The target is the transcriptional activator RfaH from Paracoccaceae.

Target sequence: MRDIAKNQPLPKDWYILLCKPNQNQIAERHLARMPVEIFMPYHMVSVRVGGQFRLQRRPLFAGYFFVGGKACDMPWRRIRTTPGISQVLGSVTHGPSKVPREVVEGLVHRCDADGMLVSYQDLSVGDRIKIKSGPFAEFVSRVEKIGEDARIHALLDFMGAQRRVAVDAGHVTKLD

Starting antibody Fv, numbered sequentially along each chain: VH: QVQLQQSGTELKKPGASVKISCKATGYTFTDYYMEWIKQRPGHGLEWIGEIDLDNRKTNYNENFKGKATFTANTSSNTVYMQLSSLTSEDSAVYYCARADMDDILDYWGQGTLVTVSA VL: DIVMTQSQKFMSTSVGDRVSVTCKASQNVGNNVAWYQEKPGQSPKTLIYSATKRLSGVPDRFTGSASGTDFTLTITNVQSEDLAEYFCQQDGSPELTFGGGTKLEIK

In silico complex, binder last:
Amino acid sequence: MRDIAKNQPLPKDWYILLCKPNQNQIAERHLARMPVEIFMPYHMVSVRVGGQFRLQRRPLFAGYFFVGGKACDMPWRRIRTTPGISQVLGSVTHGPSKVPREVVEGLVHRCDADGMLVSYQDLSVGDRIKIKSGPFAEFVSRVEKIGEDARIHALLDFMGAQRRVAVDAGHVTKLD
Amino acid sequence: QVQLQQSGTELKKPGASVKISCKATGYTFTDYYMEWIKQRPGHGLEWIGEIDLDNRKTNYNENFKGKATFTANTSSNTVYMQLSSLTSEDSAVYYCARADMDDILDYWGQGTLVTVSA
Amino acid sequence: DIVMTQSQKFMSTSVGDRVSVTCKASQNVGNNVAWYQEKPGQSPKTLIYSATKRLSGVPDRFTGSASGTDFTLTITNVQSEDLAEYFCQQDGSPELTFGGGTKLEIK
């Protein structure tokens, strides 16, 4: 966990920005110039390309991210004209919509320094897991290998024989 | 010390164009916006628009679209405003002013008088 | 467009007095209002930003306040050098707009 805000209080008020399609990185780069705290949570997704799985870093909330003020006033005019930003969620009459601080703060604490959502459960070889989806859903198995593509290679008992399966880490639940 | 030095007085005929310069010294040029403001006697201050000196993005007052054009030369730390198709309504003092990300206009140029007369 | 209205075009006061220059926004702009002073023969000078915050070097006798869409610049203990035109300005929309100005005369 990066402690960007550890020596500084987190913003009391958080808001939501909508990005233009596929411009999250552009928006993030330009917002970094501003006296604001930004939070763009990402997660790793295993995708199939040409019959092989590849890890991709994708926004957790596609097209949305959070912004909070480091000062008491938000630079809304500058934010609205930032490359990659399409709008600030809210209304003309009530202004930008606030997000409860505890929601954003909870997400920030579940992410590493790069804004990557870390699984609540850390998996290691030998851990017992329950598969949550797919043809082996509800099976209990053990982690045999954790691949570089973020797939969990697990050994499970099926019809009296051990089987090796590969599943995404997000599709398993660690058991005690 | 921060200084914005504008080009000198311009005398023009209707239909001509003019290019006003604003040279910035004493700070990191690309960290700021440059605002342009028009002042006619009896009409107060009117915002023309701005340019982000980091990425060259411009934002114009609707009333000045097609009238004003902003450019910049980073190697000389100079911002330019060109006014086209001049009319007597364009006779004014024009200011450049530096703005930060909080829209604080903390330093202003000395102004450039443009006079348009037949 | 957001219209900033300064209903008093001229005001007269005396040295030592307290004077308030008012400005009304046509829409909610939050605290995104600045105040400028333009003395005769000089460029405009920023006094207040974010409705209430003084820029560095501005005397304490200048204060800004806000109530809804009503904004006020108050000058206490007016000095002769406060002879100027005062403008409000909003930066709560993509286009900046200024008030029409209030000329302050010192008797």

All structures and binding effects here are computed estimates, and none has been tested experimentally.

## Candidate 1

With arginine in place of VH Lys57, tyrosine in place of VL Gly92, serine in place of VL Pro94 and tyrosine in place of VL Leu96, predicted affinity rises. All four mutations enter the baseline, the best design so far.

In CDR-L3, VL Gly92 only grazes target Arg80, whereas tyrosine lies against target Trp76, Arg80 and Pro96 and hydrogen-bonds to Arg80. VL Ser94 keeps the backbone hydrogen bond to target Arg77, and VL Tyr96 adds a hydrogen bond to that arginine. VH Arg57 trades a bond to the target's Thr81 backbone for contact with Pro83. This comparison cannot apportion the credit.

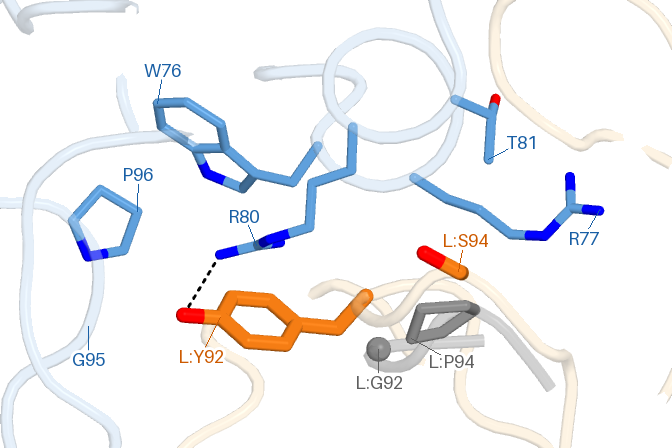
Tyrosine replacing VL Gly92 and serine replacing VL Pro94 near target Trp76, Arg77 and Arg80, with old side chains gray, new ones orange and target residues blue. Dashes in these pictures mark polar contacts in a single prediction; some don't hold up in repeat predictions, and the text doesn't count them.

## Candidate 2

Leucine in place of VL Ser94 seems not to matter for modeled binding, so serine stays. Both hydrogen-bond to target Arg77 through the backbone, which probably explains the tolerance.

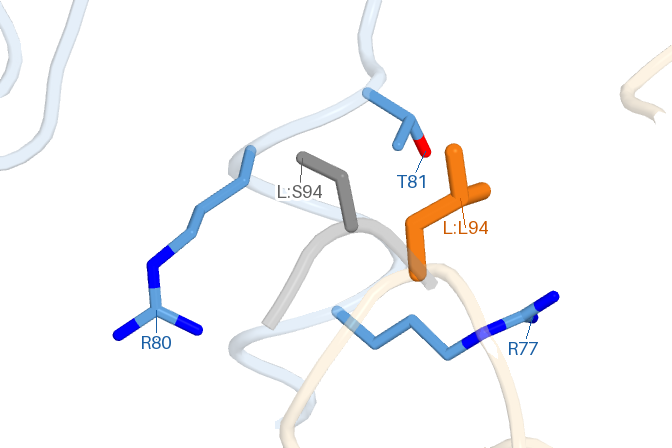
Leucine replacing VL Ser94 near target Arg77, Arg80 and Thr81.

## Candidate 3

Here glutamine in place of VH Glu50 is modeled with aspartate in place of VL Tyr92, and the pair appears to impair binding severely. No reliable pose emerges. The mutations remove salt bridges to target Arg77 and Arg78 along with the ring against Trp76, and either loss could contribute.

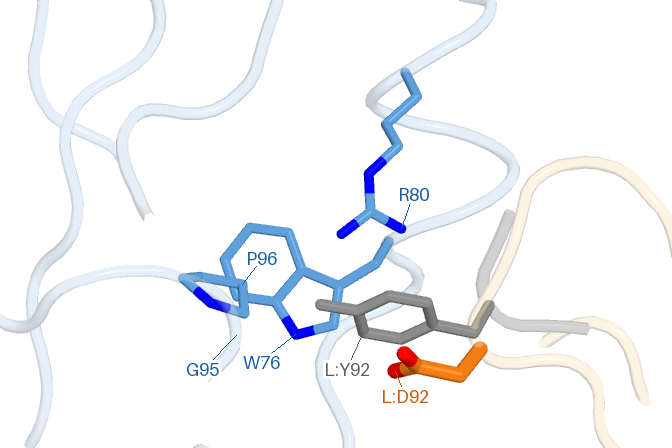
Aspartate replacing VL Tyr92 near target Trp76, Arg80 and Pro96.

## Candidate 4

For serine in place of VH Asp52 and asparagine in place of VH Asp54, predicted affinity falls sharply. In the baseline these CDR-H2 residues meet Arg33 on a target helix, VH Asp52 through a salt bridge. The new arrangement is uncertain, but neutralizing both plausibly leaves that arginine without a countercharge.

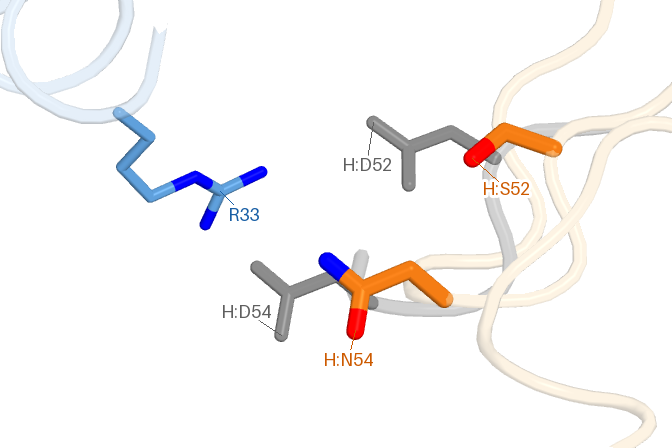
Serine replacing VH Asp52 and asparagine replacing VH Asp54 near target Arg33.

## Candidate 5

Glycine in place of VL Tyr92 seems to hurt modeled binding badly, and the complex has no dependable pose. This lone reversion suggests that the baseline relies on the ring's contacts with target Trp76, Arg80 and Pro96. Glycine may also loosen the loop.

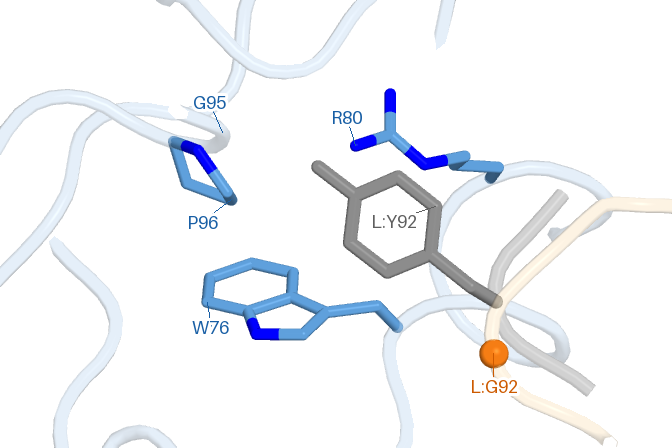
Glycine replacing VL Tyr92 near target Trp76, Arg80 and Pro96.

## Candidate 6

Serine in place of VH Asp103 appears to enhance binding in the model and joins the baseline. Salt bridges from this CDR-H3 position to target Arg77 and Arg78 become hydrogen bonds, while VH Asp102 gains contact with target Pro75 and VL Asp91 with Arg77.

Other binder acids already serve these arginines. A neutral hydroxyl may therefore satisfy them with less charge crowding and a smaller cost of shedding water.

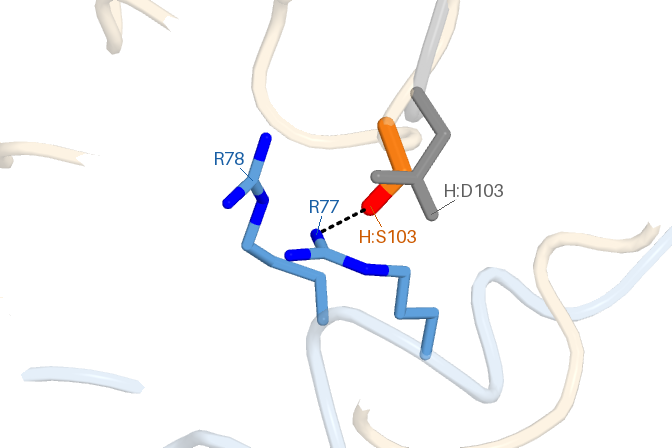
Serine replacing VH Asp103 near target Arg77 and Arg78.

## Candidate 7

For aspartate in place of VL Tyr92, now alone, predicted affinity drops steeply. Aspartate forms a salt bridge with target Arg80 but gives up the packing against Trp76, Arg80 and Pro96. Charge pairing apparently cannot replace a broad aromatic surface here.

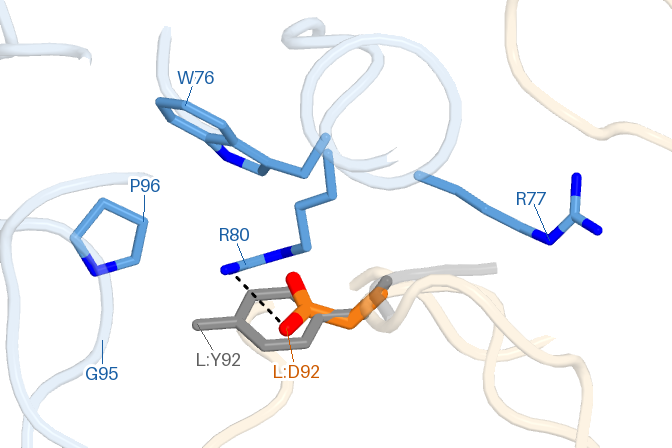
Aspartate replacing VL Tyr92 near target Trp76, Arg77, Arg80 and Pro96.

## Candidate 8

Serine in place of VH Asp102 seems to help modeled binding and is carried forward. Aspartate rests against target Pro35 and Pro75, which serine hardly reaches, so the contacts do not explain the gain. Possibly it helps to remove a charge from beside nonpolar rings.

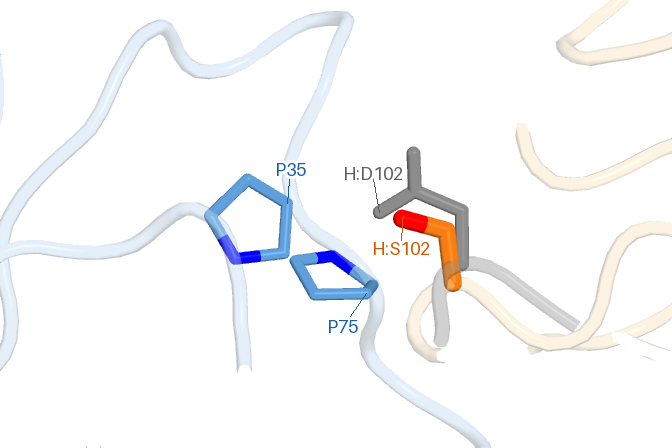
Serine replacing VH Asp102 near target Pro35 and Pro75.

## Candidate 9

The model with leucine in place of VL Tyr92 points to greatly impaired binding. Leucine still touches target Trp76 but loses Pro96 and the hydrogen bonds to Arg77 and Arg80. Taken with glycine and aspartate, this suggests that the site needs tyrosine's reach, flat shape and polarity together.

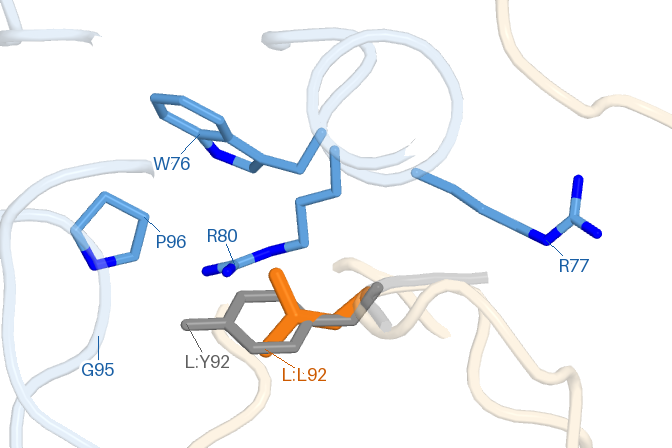
Leucine replacing VL Tyr92 near target Trp76, Arg77, Arg80 and Pro96.

## Candidate 10

For glutamine in place of VH Glu50 alone, predicted affinity falls. The amide hydrogen-bonds to target Arg77 and Arg78 where the carboxylate forms salt bridges. The side chains are similar in size, so charge probably matters at this CDR-H2 position, although VH 103 does better without it.

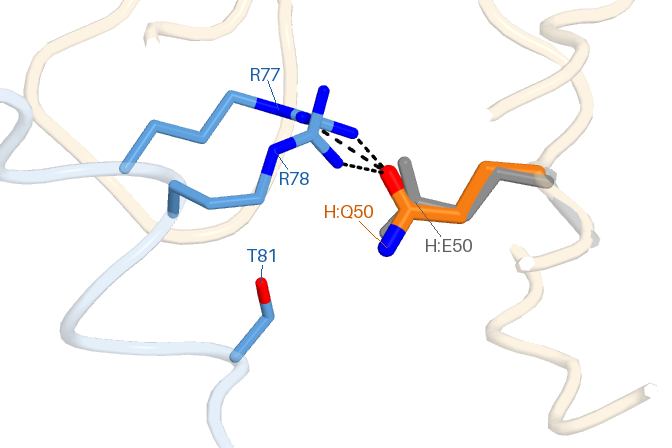
Glutamine replacing VH Glu50 near target Arg77 and Arg78.

## Candidate 11

Valine in place of VH Tyr33, leucine in place of VH Glu50, tyrosine in place of VL Ser94 and tryptophan in place of VL Tyr96 together seem to hurt modeled binding severely. No trustworthy pose results. All four original residues touch target Arg77 or Arg78, so lost charge, lost packing and added bulk are all possible causes.

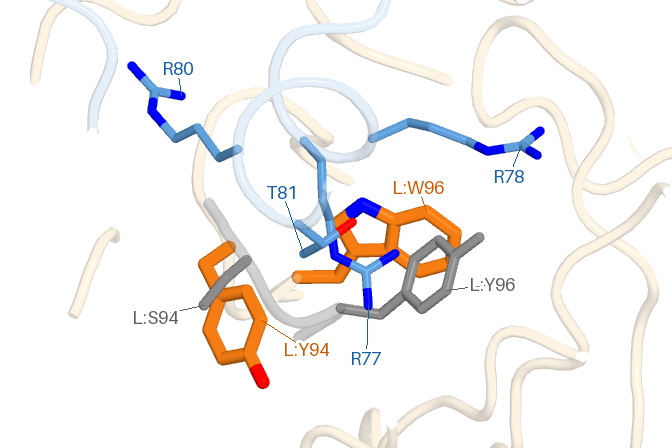
Tyrosine replacing VL Ser94 and tryptophan replacing VL Tyr96 near target Arg77, Arg78, Arg80 and Thr81.

## Candidate 12

Aspartate in place of VH Ser103 is modeled with proline in place of VL Ser94, and these reversions appear to impair binding. Aspartate regains its salt bridges to target Arg77 and Arg78. Proline keeps the backbone bond to Arg77 and adds contact with Arg80 and Thr81. The richer contacts do not explain the decline, but it agrees with the earlier preference for serine at VH 103.

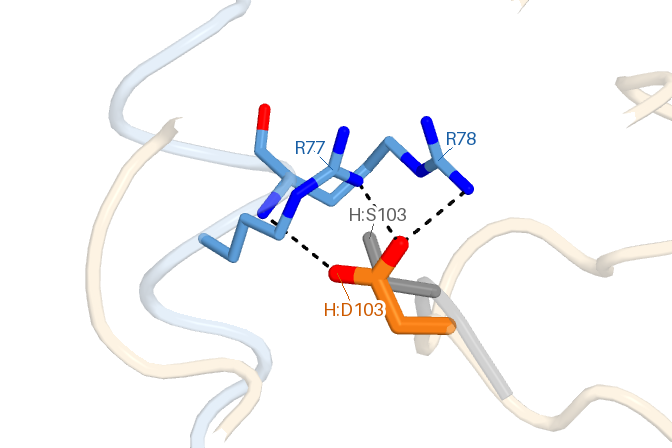
Aspartate replacing VH Ser103 near target Arg77 and Arg78.

## Candidate 13

With aspartate in place of VH Ser103, glycine in place of VL Tyr92, proline in place of VL Ser94 and leucine in place of VL Tyr96, predicted affinity falls a long way. The other three positions still reach target Arg77, but VL Gly92 has no lasting contact. In CDR-L1, VL Gln27 loses target Val92 and VL Asn32 loses Met74. The missing VL Tyr92 is a likely contributor, given its single reversion earlier.

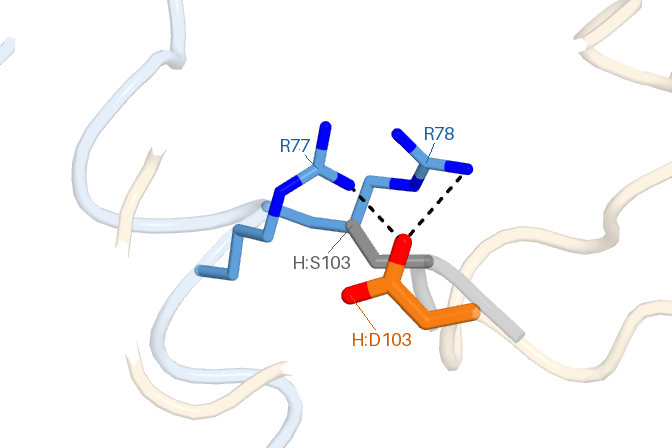
Aspartate replacing VH Ser103, one of this candidate's mutations, near target Arg77 and Arg78.

## Candidate 14

Leucine in place of VH Asn59 seems to make little difference to modeled binding and is not kept. Asparagine only brushes target Arg77 and Thr81, while leucine settles against Thr81. That added contact may be too marginal to matter.

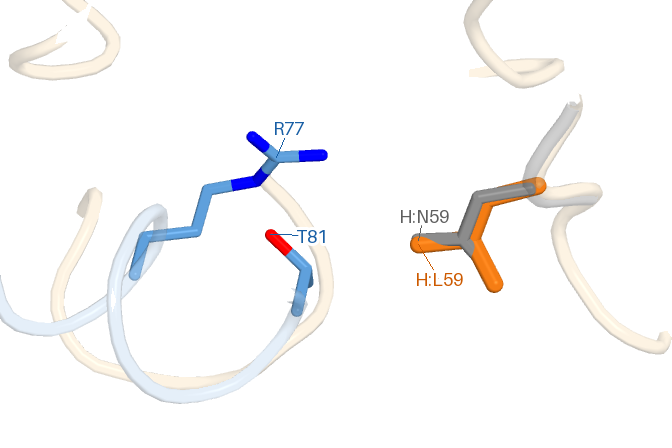
Leucine replacing VH Asn59 near target Arg77 and Thr81.

## Candidate 15

Aspartate in place of VH Asn55 and tyrosine in place of VL Ser50 appear to enhance binding in the model, and both enter the baseline. In CDR-L2, serine scarcely reaches target Cys72, whereas tyrosine lies against the loop residues Asp73 and Met74. VL Asn31 gains a hydrogen bond to target Asp73, and VH Arg57 gains one to the Thr81 backbone.

VH Asp55 only skims target His30. The new ring is thus the more visible explanation, but neither mutation is tested alone.

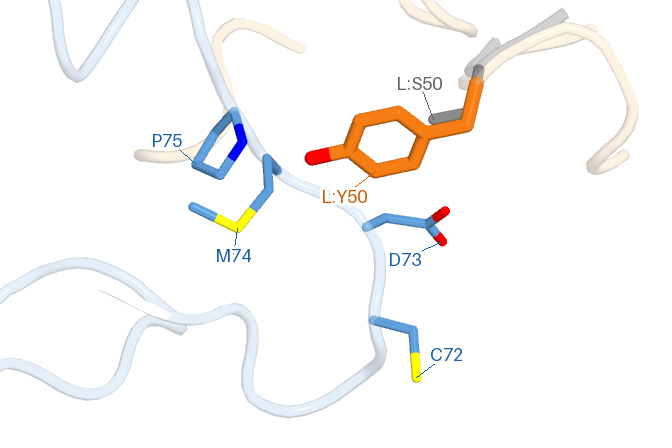
Tyrosine replacing VL Ser50 near target Cys72, Asp73 and Met74.

## Candidate 16

For aspartate in place of VH Glu35, predicted affinity stays level, and glutamate is retained. The shorter CDR-H1 side chain loses its salt bridges to target Arg77 and Arg78. Its charge remains nearby, which may suffice while VH Glu50 is present.

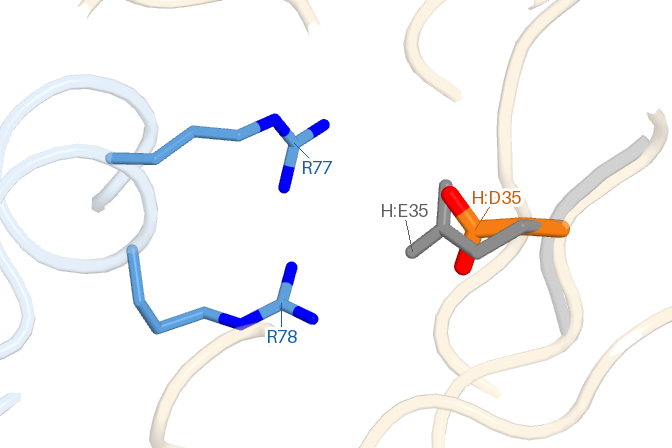
Aspartate replacing VH Glu35 near target Arg77 and Arg78.

## Candidate 17

Glutamine in place of VH Asp54 seems not to affect modeled binding, so the baseline stands. Glutamine keeps contact with target Arg33 and adds a hydrogen bond. Charge here looks dispensable, which hints that VH Asp52 is the more important loss in candidate 4.

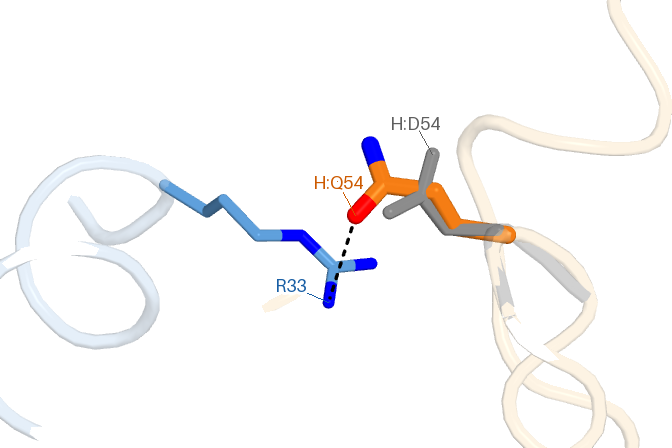
Glutamine replacing VH Asp54 near target Arg33.

## What the target wants

The best design is candidate 15, predicted to bind far better than the start and with a confidently modeled interface. Its new residues are Asp55, Arg57, Ser102 and Ser103 in VH, and Tyr50, Tyr92, Ser94 and Tyr96 in VL.

Final sequence: VH: QVQLQQSGTELKKPGASVKISCKATGYTFTDYYMEWIKQRPGHGLEWIGEIDLDDRRTNYNENFKGKATFTANTSSNTVYMQLSSLTSEDSAVYYCARADMSSILDYWGQGTLVTVSA VL: DIVMTQSQKFMSTSVGDRVSVTCKASQNVGNNVAWYQEKPGQSPKTLIYYATKRLSGVPDRFTGSASGTDFTLTITNVQSEDLAEYFCQQDYSSEYTFGGGTKLEIK

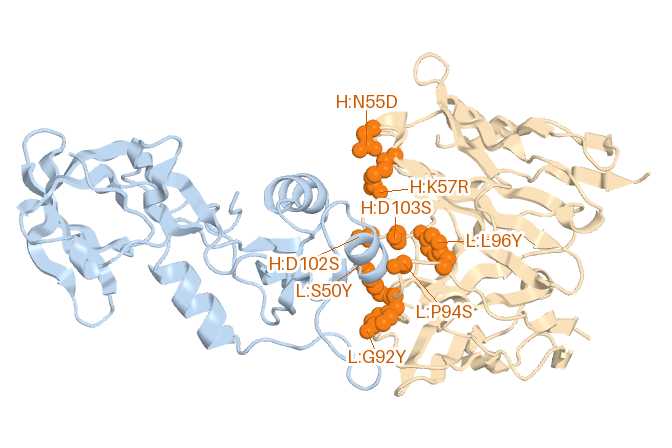
The whole final complex, with the target pale blue, the binder pale orange and side chains that differ from the start as orange spheres.

The interface centers on the target's helical Arg77 and Arg78. Around them the predictions favor an acid at VH 50 and a small neutral hydroxyl at VH 103, with VH Tyr33 and VL Tyr96 lying against the arginines. At VL 92 they strongly favor tyrosine, spanning target Trp76, Arg80 and Pro96.

Further out, the favored design pairs VH Asp52 with target Arg33, and sets VL Tyr50 and VL Lys53 against the target's Asp73 loop. VH 35, 54 and 59 and VL 94 each tolerate the single substitution tried.

The predictions argue against glycine, aspartate or leucine at VL 92, against neutralizing VH Glu50 or both VH Asp52 and Asp54, and against aspartate at VH 102 or 103. Even on this arginine-rich surface, an extra salt bridge need not improve predicted binding.